Researcher: The target is an Smr domain-containing protein from the Terrabacteria group, possibly just one domain of it: MHNLNLMGSNHLPSIDLHGMDRDTARILSKEFLEDQYSLGKRAVVIIHGKGKRVLKQEIHEMLKREKIVQDFFIDFFNDGATIVELIEKTKN

The starting binder is a nanobody, numbered sequentially along its chain: QVQLVESGGALVQPGGSLRLSCAASGFTLRTGSMRWYRQAPGKEREWVAGMYVLFGSTSYEDSVKGRFTISRDDARNTVYLQMNSLKPEDTAVYYCNVDSGGDYWGQGTQVTVSS

Modelled complex:
């Protein structure tokens, strides 16, 4: 109960990339995004860590190219995590 | 190309009010995270208020809660900070920050609260 995320991101689906190399992290993150999108989720969290700028950069470049990603930004309360906003899934 | 420009900073007396504006150009303030920071001379920049657009949620630093309000106007592509009941300790340069697929900062606007 010490997570002071007053903006409501602490219950979002998340993936933790700790210990992964760049290629594995990118592939698993992409699969995670696709899975959550198929479930109708509007937002998810990707945890990439504070000290792994290369990992953050790789993930952010992937996010810029993903068609289901509407926007993304660093979690205000955890700069080792990126909040990803997904486009709204159509009824089909 | 992408630019944030703050305005509205002024000299005011204690107990006064100001509304700061942050006009965005080169992108649209419909998603992402919108924030205000401030920095007093000789101190580190500190977070003041934030908004996650998708959730419509806001949060405030304890010392400004109840006095400051962050908001946005989509039609004007502008973020606001309404500051009421201003105190001398609110004196600082106020910075607008937007994180929307990238981190963007304005140049700041000076707020001085002094009798």
């Amino acid at each position: 109960m010490h997570n002071l995320n007053l903006m409501g991101s602490n219950h979002l689906p998340s993936i933790d990339l700790h210990g992964m190399d760049r290629d594995t992290a990118r592939i698993l993150s992409k699969e995670f995004l696709e899975d959550q999108y198929s479930l109708g989720k509007r937002a998810v969290v990707i945890i990439h860590g504070k000290g792994k700028r290369v990992l953050k950069q790789e993930i952010h470049e992937m996010l810029k190219r993903e068609k289901i990603v509407q926007d993304f930004f660093i979690d205000f309360f955890n700069d080792g995590a990126t909040i990803v906003e997904l486009i709204e899934k159509t009824k089909n | 190309q992408v630019q944030l420009v703050e305005s509205g900073g002024a000299l005011v007396q204690p107990g006064g009010s100001l509304r700061l504006s942050c006009a965005a150009s080169g992108f649209t303030l419909r998603t992402g995270s919108m924030r205000w920071y401030r920095q007093a001379p000789g101190k580190e920049r500190e977070w003041v208020a934030g908004m996650y657009v998708l959730f419509g949620s806001t949060s405030y630093e304890d010392s400004v809660k109840g006095r400051f309000t962050i908001s946005r106007d989509d039609a004007r592509n502008t973020v606001y900070l309404q500051m009421n009941s201003l105190k001398p300790e609110d004196t600082a340069v106020y910075y607008c920050n937007v994180d929307s697929g990238g981190d963007y900062w304005g140049q700041g606007t000076q707020v001085t609260v002094s009798s």

Where do they meet?

Modeller: Mainly along the target's strand from Gln70 to Ile74 and the following loop, with Asp75 and Phe76. The binder's CDR2 also reaches the target's N-terminal loop, Arg42 and Glu85. All structures and binding effects here come from prediction, not laboratory measurement. Each design is compared with the parent, the best one so far.

Researcher: Take L54F+S57I in CDR2. Leu54 rests against target Arg42 and Glu85, while Ser57 touches target Met7 and hydrogen-bonds to its backbone. Is this a weaker predicted binder?

Modeller: Not weaker; stronger, in the prediction, so it becomes the parent. The pose shifts, with Phe54 against target Arg42 and Ile57 against target Leu6 and Met7. Better nonpolar contact may outweigh the lost hydrogen bond, though neither swap can be credited separately.

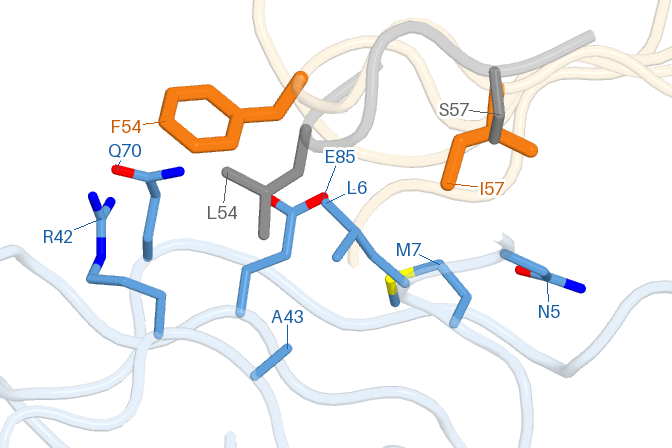
L54F+S57I near target Leu6, Met7 and Arg42, with old side chains gray, new ones orange and target residues blue. Each close-up shows one of several predicted models, with close polar atoms joined by dashes; only those that persist from model to model count as bonds in the text.

Researcher: Next is G32Y+M34Y+G101H. In CDR1, Gly32's backbone bonds to target Asp71 and Glu85, and Met34 grazes target Phe76. In CDR3, Gly101's backbone bonds to target Asp71 and Phe72. Enhancing, reducing or neutral?

Modeller: Strongly affinity-reducing, by prediction. No reliable pose emerges, so contacts cannot identify the cause. A ring replacing Gly32 might crowd the close backbone approach.

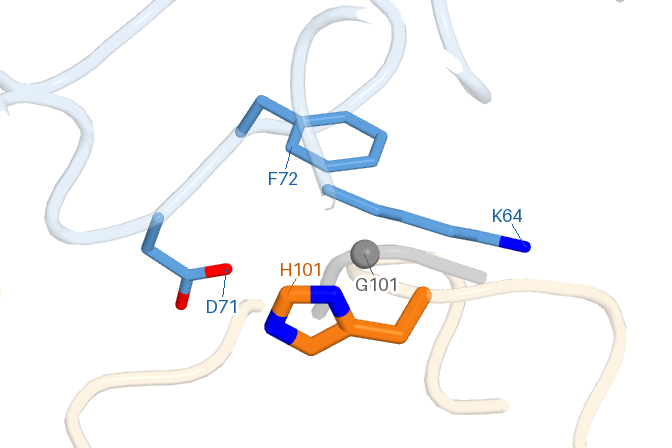
G101H beside target Lys64, Asp71 and Phe72.

Researcher: Does T31I+F55I improve or worsen binding? Thr31 in CDR1 touches target Gln70 and Asp71, hydrogen-bonding to the latter. Phe55 in CDR2 lies against target Met7, Ala43 and Glu85.

Modeller: It worsens predicted binding greatly, and the complex has no dependable arrangement. Losing a hydroxyl or an aromatic ring could each matter; this pair cannot separate them.

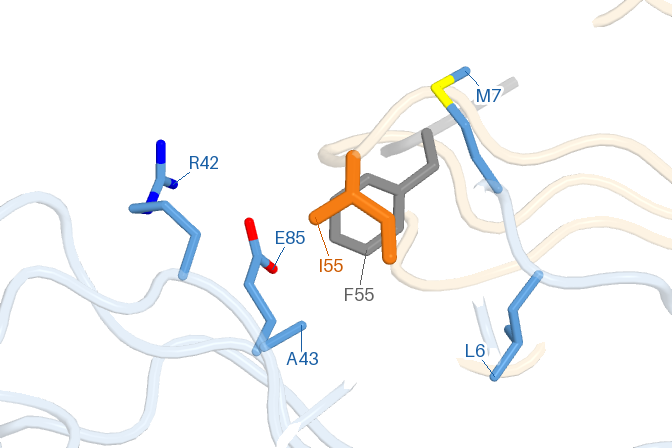
F55I near target Met7, Ala43 and Glu85.

Researcher: How does binding shift, if at all, with G101R? Gly101 offers only its backbone to target Asp71 and Phe72.

Modeller: Predicted binding shifts upward, making this the parent. Arg101 keeps both backbone bonds, lies along target Asp71 and Phe72, and adds a hydrogen bond to the backbone of target Val69. The long side chain probably adds grip without disturbing the pairing of the two backbones.

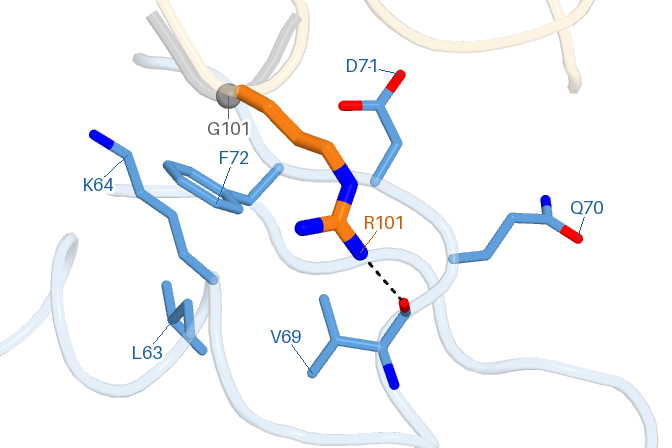
G101R among target Val69, Asp71 and Phe72.

Researcher: What does F54T+S100R do? Phe54 leans on target Arg42, and Ser100 in CDR3 hydrogen-bonds to target Asp71.

Modeller: It sharply weakens modelled binding. Thr54 hydrogen-bonds to target Glu85 and Arg100 forms a salt bridge with target Asp71, but the Arg42 contact goes, as does Gly32's bond to target Glu85. New polar pairs must pay for shedding water, and these may not make up for the losses.

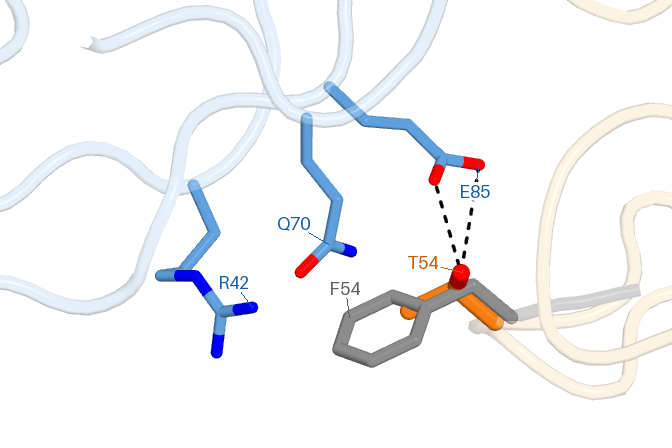
F54T near target Arg42, Gln70 and Glu85.

Researcher: Is S33A+I57S likely to gain or lose affinity? Ser33 in CDR1 sits against target Phe73 and Phe76, and Ile57 against target Met7.

Modeller: It is expected to lose affinity. Ala33 retains both aromatic neighbours, whereas Ser57 only brushes target Leu6. That points tentatively to lost nonpolar contact at 57.

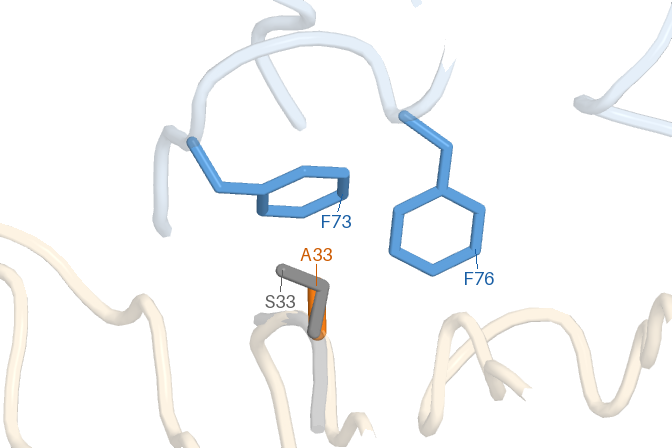
S33A beside target Phe73 and Phe76.

Researcher: Does G50N+D99K make a weaker binder? Gly50 in CDR2 hardly reaches target Phe76. Asp99 in CDR3 contacts target Phe73 and hydrogen-bonds to the backbone of target Ile74.

Modeller: Yes, a much weaker predicted binder. Asn50 meets target Phe76, but Lys99 loses the Ile74 bond and only skims Phe73. Binder Ser33 and Trp47 also lose aromatic contacts. Lysine cannot accept a backbone hydrogen bond as aspartate can, which may contribute.

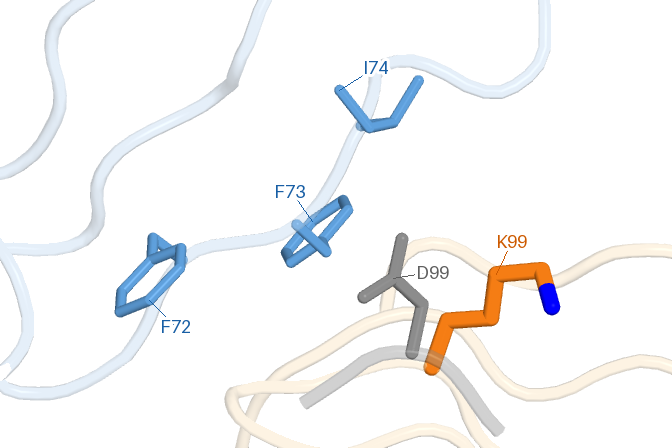
D99K near target Phe72, Phe73 and Ile74.

Researcher: Categorise R35K+F54Q. Arg35 in CDR1 bonds to the backbone of target Ile74 and lies against target Phe76, while Phe54 contacts target Arg42.

Modeller: Affinity-reducing, in the prediction. Lys35 keeps target Phe76 but loses the backbone bond, and Gln54 trades target Arg42 for Glu85. Positive charge alone may not replace arginine's reach and bonding geometry, although the lost ring could also be responsible.

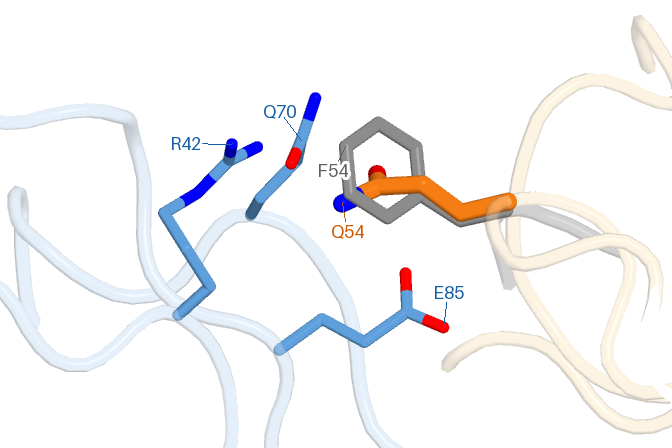
F54Q near target Arg42, Gln70 and Glu85.

Researcher: Does G32F+D99G+S100R improve or worsen things? Gly32 bonds to target Asp71 and Glu85, Asp99 engages target Phe73 and Ile74, and Ser100 bonds to target Asp71.

Modeller: Computed binding is far worse, with no trustworthy placement of the binder. Three residues that hold the target strand change together, so the blame cannot be divided.

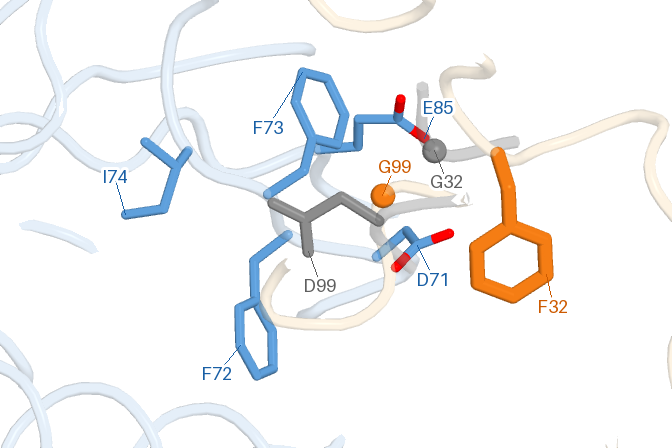
D99G and G32F, overlaid on the parent's pose, near target Asp71, Phe73, Ile74 and Glu85.

Researcher: Which way does Y52M shift binding? Tyr52 in CDR2 contacts target Leu4, Phe73, Phe76 and Ile83, and hydrogen-bonds to target Asp75 and the Phe76 backbone.

Modeller: Downward, by prediction. Met52 nestles among target Phe73, Phe76 and Phe77 but makes neither hydrogen bond. Despite the aromatic surroundings, this position seems to benefit from a polar tip.

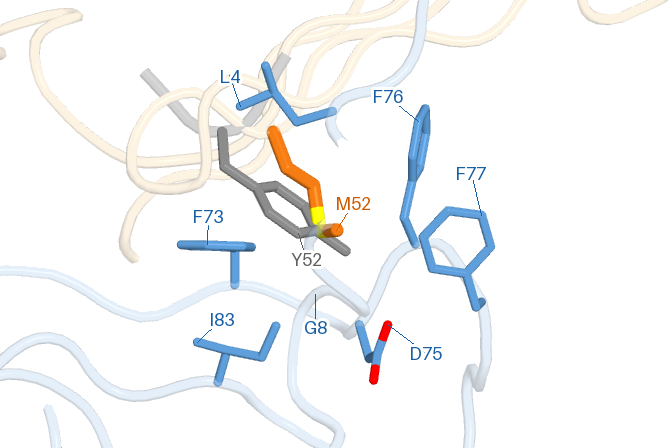
Y52M among target Phe73, Asp75, Phe76 and Phe77.

Researcher: What does T31I do alone? Thr31 touches target Gln70 and hydrogen-bonds to target Asp71.

Modeller: It greatly weakens predicted binding. Ile31 scarcely reaches target Asp71, and neighbouring Gly32 loses its bond to target Glu85. Both side chains are branched, but isoleucine is larger and has no hydroxyl, so a small hydrogen-bond donor probably suits this spot. This swap could also account for the earlier T31I+F55I result.

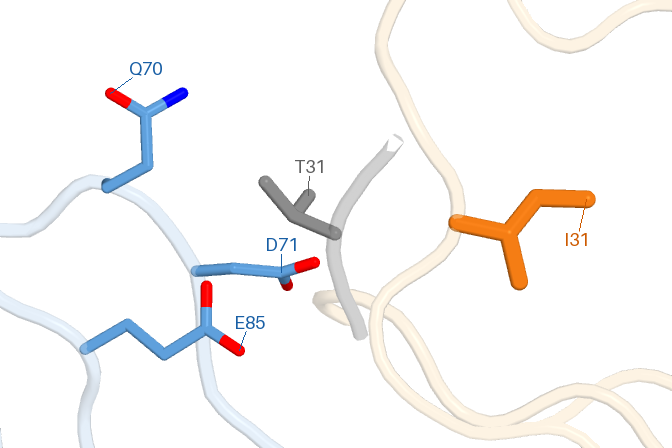
T31I beside target Gln70, Asp71 and Glu85.

Researcher: Would Y52I+I57S gain or lose affinity? Tyr52 has its nonpolar contacts and its bonds to target Asp75 and Phe76, while Ile57 rests on target Met7.

Modeller: It is predicted to lose affinity. Ile52 retains only target Phe73, and Ser57 makes glancing contact with target Leu6 and Met7. Both positions give up contact, so either may contribute.

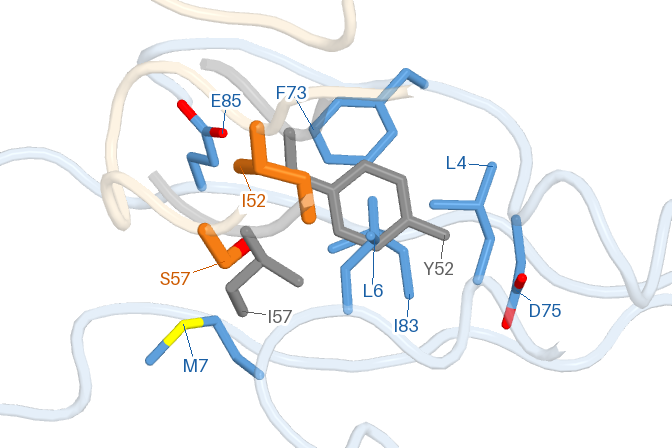
Y52I+I57S near target Leu6, Met7, Phe73 and Asp75.

Researcher: Met51 in CDR2 has only marginal contact with target Phe76. Does M51W make the binder weaker?

Modeller: Yes, far weaker in the model, and no convincing pose is found. The contacts do not explain it. This position usually faces into a nanobody's core, so tryptophan might distort the support for CDR2.

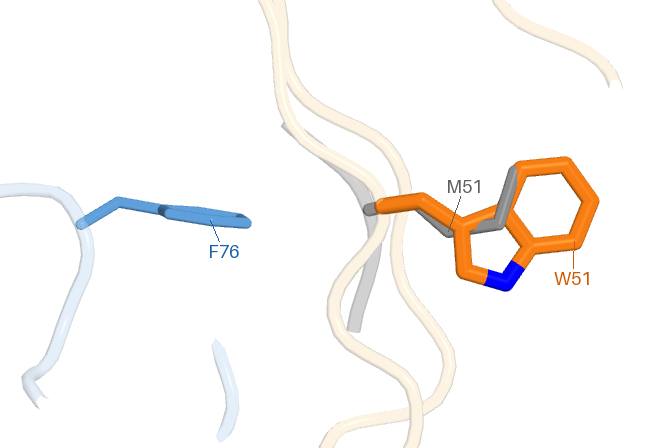
M51W, overlaid on the parent's pose, near target Phe76.

Researcher: How would you classify Y52V? Again, the starting point is the tyrosine that touches target Phe73 and bonds to target Asp75 and Phe76.

Modeller: As affinity-reducing, computationally. Val52 touches target Leu6 and Phe73 but forms no hydrogen bonds. Like methionine and isoleucine, it offers target Asp75 no partner, which is a plausible shared cause.

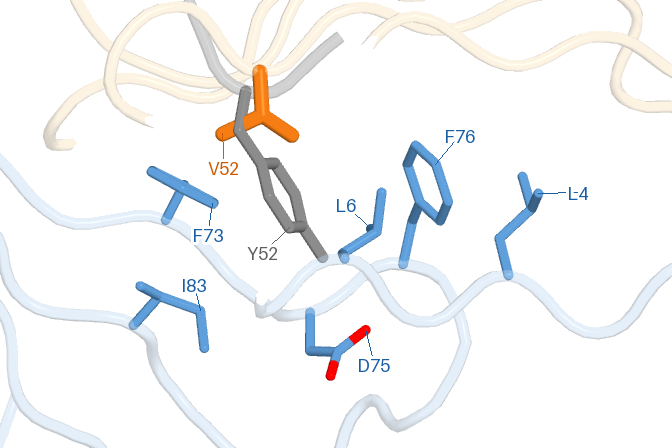
Y52V near target Leu6, Phe73 and Asp75.

Researcher: Does R30N+Y52K+F55L improve or worsen binding? Arg30 in CDR1 has no lasting target contact, Tyr52 bonds to target Asp75 and Phe76, and Phe55 lies against target Met7, Ala43 and Glu85.

Modeller: It improves predicted binding, and all three swaps enter the parent. Lys52 forms a salt bridge with target Asp75 and a hydrogen bond to target Ser9, while still lying against target Phe73 and Phe76. Asn30 makes no steady contact, and Leu55 only light ones. Lysine's nonpolar stem and charged tip plausibly serve both the rings and the acid, but no design isolates it.

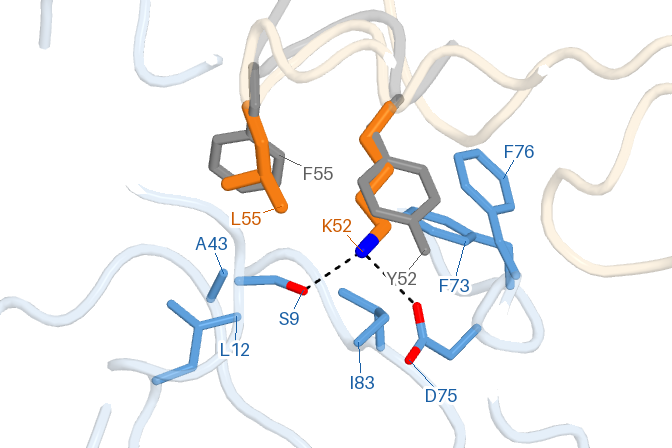
Y52K+F55L near target Ser9, Ala43, Phe73, Asp75 and Phe76.

Researcher: How does binding move with R101Y? Arg101 now bonds to the backbones of target Lys64, Val69 and Gln70, besides its contacts with target Asp71 and Phe72.

Modeller: The predicted shift is downward. Tyr101 keeps its own backbone bonds and the bond to target Val69, but merely rests against target Lys64 and Gln70. A lone hydroxyl probably cannot serve several backbone carbonyls as arginine's guanidinium can.

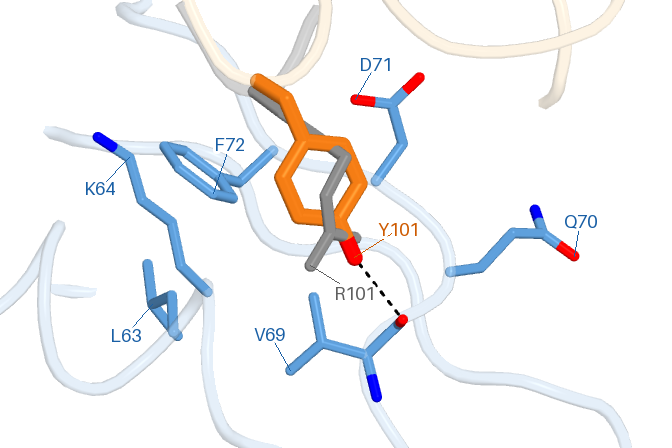
R101Y among target Lys64, Val69, Gln70 and Phe72.

Researcher: What is the effect of R35I+M51F? Arg35 bonds to target Ile74 and contacts target Phe76, which Met51 just brushes.

Modeller: Modelled binding weakens greatly. Ile35 keeps target Phe76 but loses the Ile74 bond, and Phe51 gains no real contact. The missing bond, extra bulk at 51, or both could explain it.

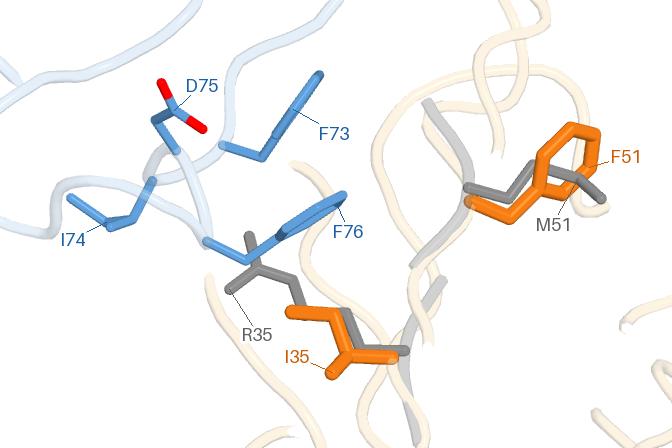
R35I+M51F near target Ile74 and Phe76.

Researcher: Is R35F+L55D likely to gain or lose? Arg35 engages target Ile74 and Phe76, while Leu55 lightly touches target Leu4, Leu12, Ala43 and Ile83.

Modeller: It is expected to lose much affinity, and no credible pose results. Phenylalanine cannot supply arginine's side-chain hydrogen bond, and aspartate would bring charge to a nonpolar patch. Either explanation is an inference.

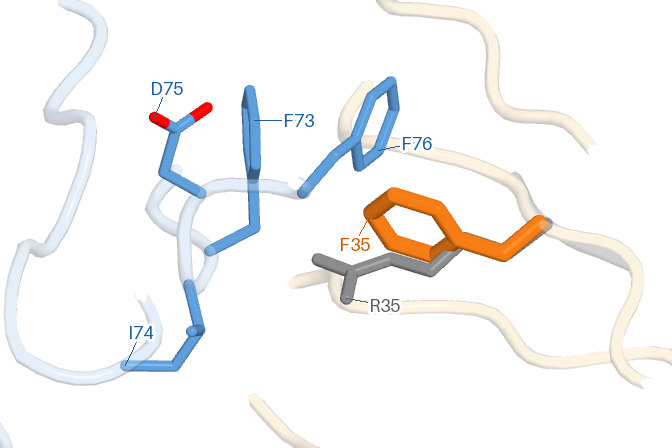
R35F, overlaid on the parent's pose, near target Ile74 and Phe76.

Researcher: Which design comes out best overall?

Modeller: The one carrying R30N+Y52K+L54F+F55L+S57I+G101R. Its predicted binding is far better than the start's, with moderate confidence in the interface. Its sequence is: QVQLVESGGALVQPGGSLRLSCAASGFTLNTGSMRWYRQAPGKEREWVAGMKVFLGITSYEDSVKGRFTISRDDARNTVYLQMNSLKPEDTAVYYCNVDSRGDYWGQGTQVTVSS

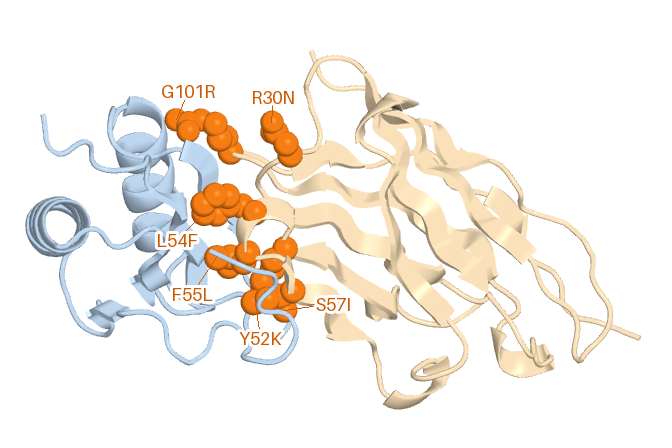
The whole final complex, with the target pale blue, the binder pale orange and side chains that differ from the start as orange spheres.

Researcher: What does this target want from a binder?

Modeller: The predictions favor hydrogen bonding along the target's strand, flanked by nonpolar contact. Binder Thr31, Gly32 and Ser100 surround target Asp71, Arg35 and Asp99 hold the backbone of target Ile74, and Arg101 pairs with target Phe72 while reaching nearby carbonyls. Position 52 appears to need a long side chain with a polar tip, able to cross target Phe73 and Phe76 and meet Asp75. Phenylalanine at 54, leucine or phenylalanine at 55 and isoleucine at 57 suit the flank.

They disfavor isoleucine at 31, purely nonpolar residues at 52, bulky rings at 51 and tyrosine in place of Arg101. Designs that enlarge Gly32, replace Arg35, Asp99 or Ser100, or put polar residues at 54, 55 or 57 also fare worse in the predictions, though that evidence comes only from combined swaps.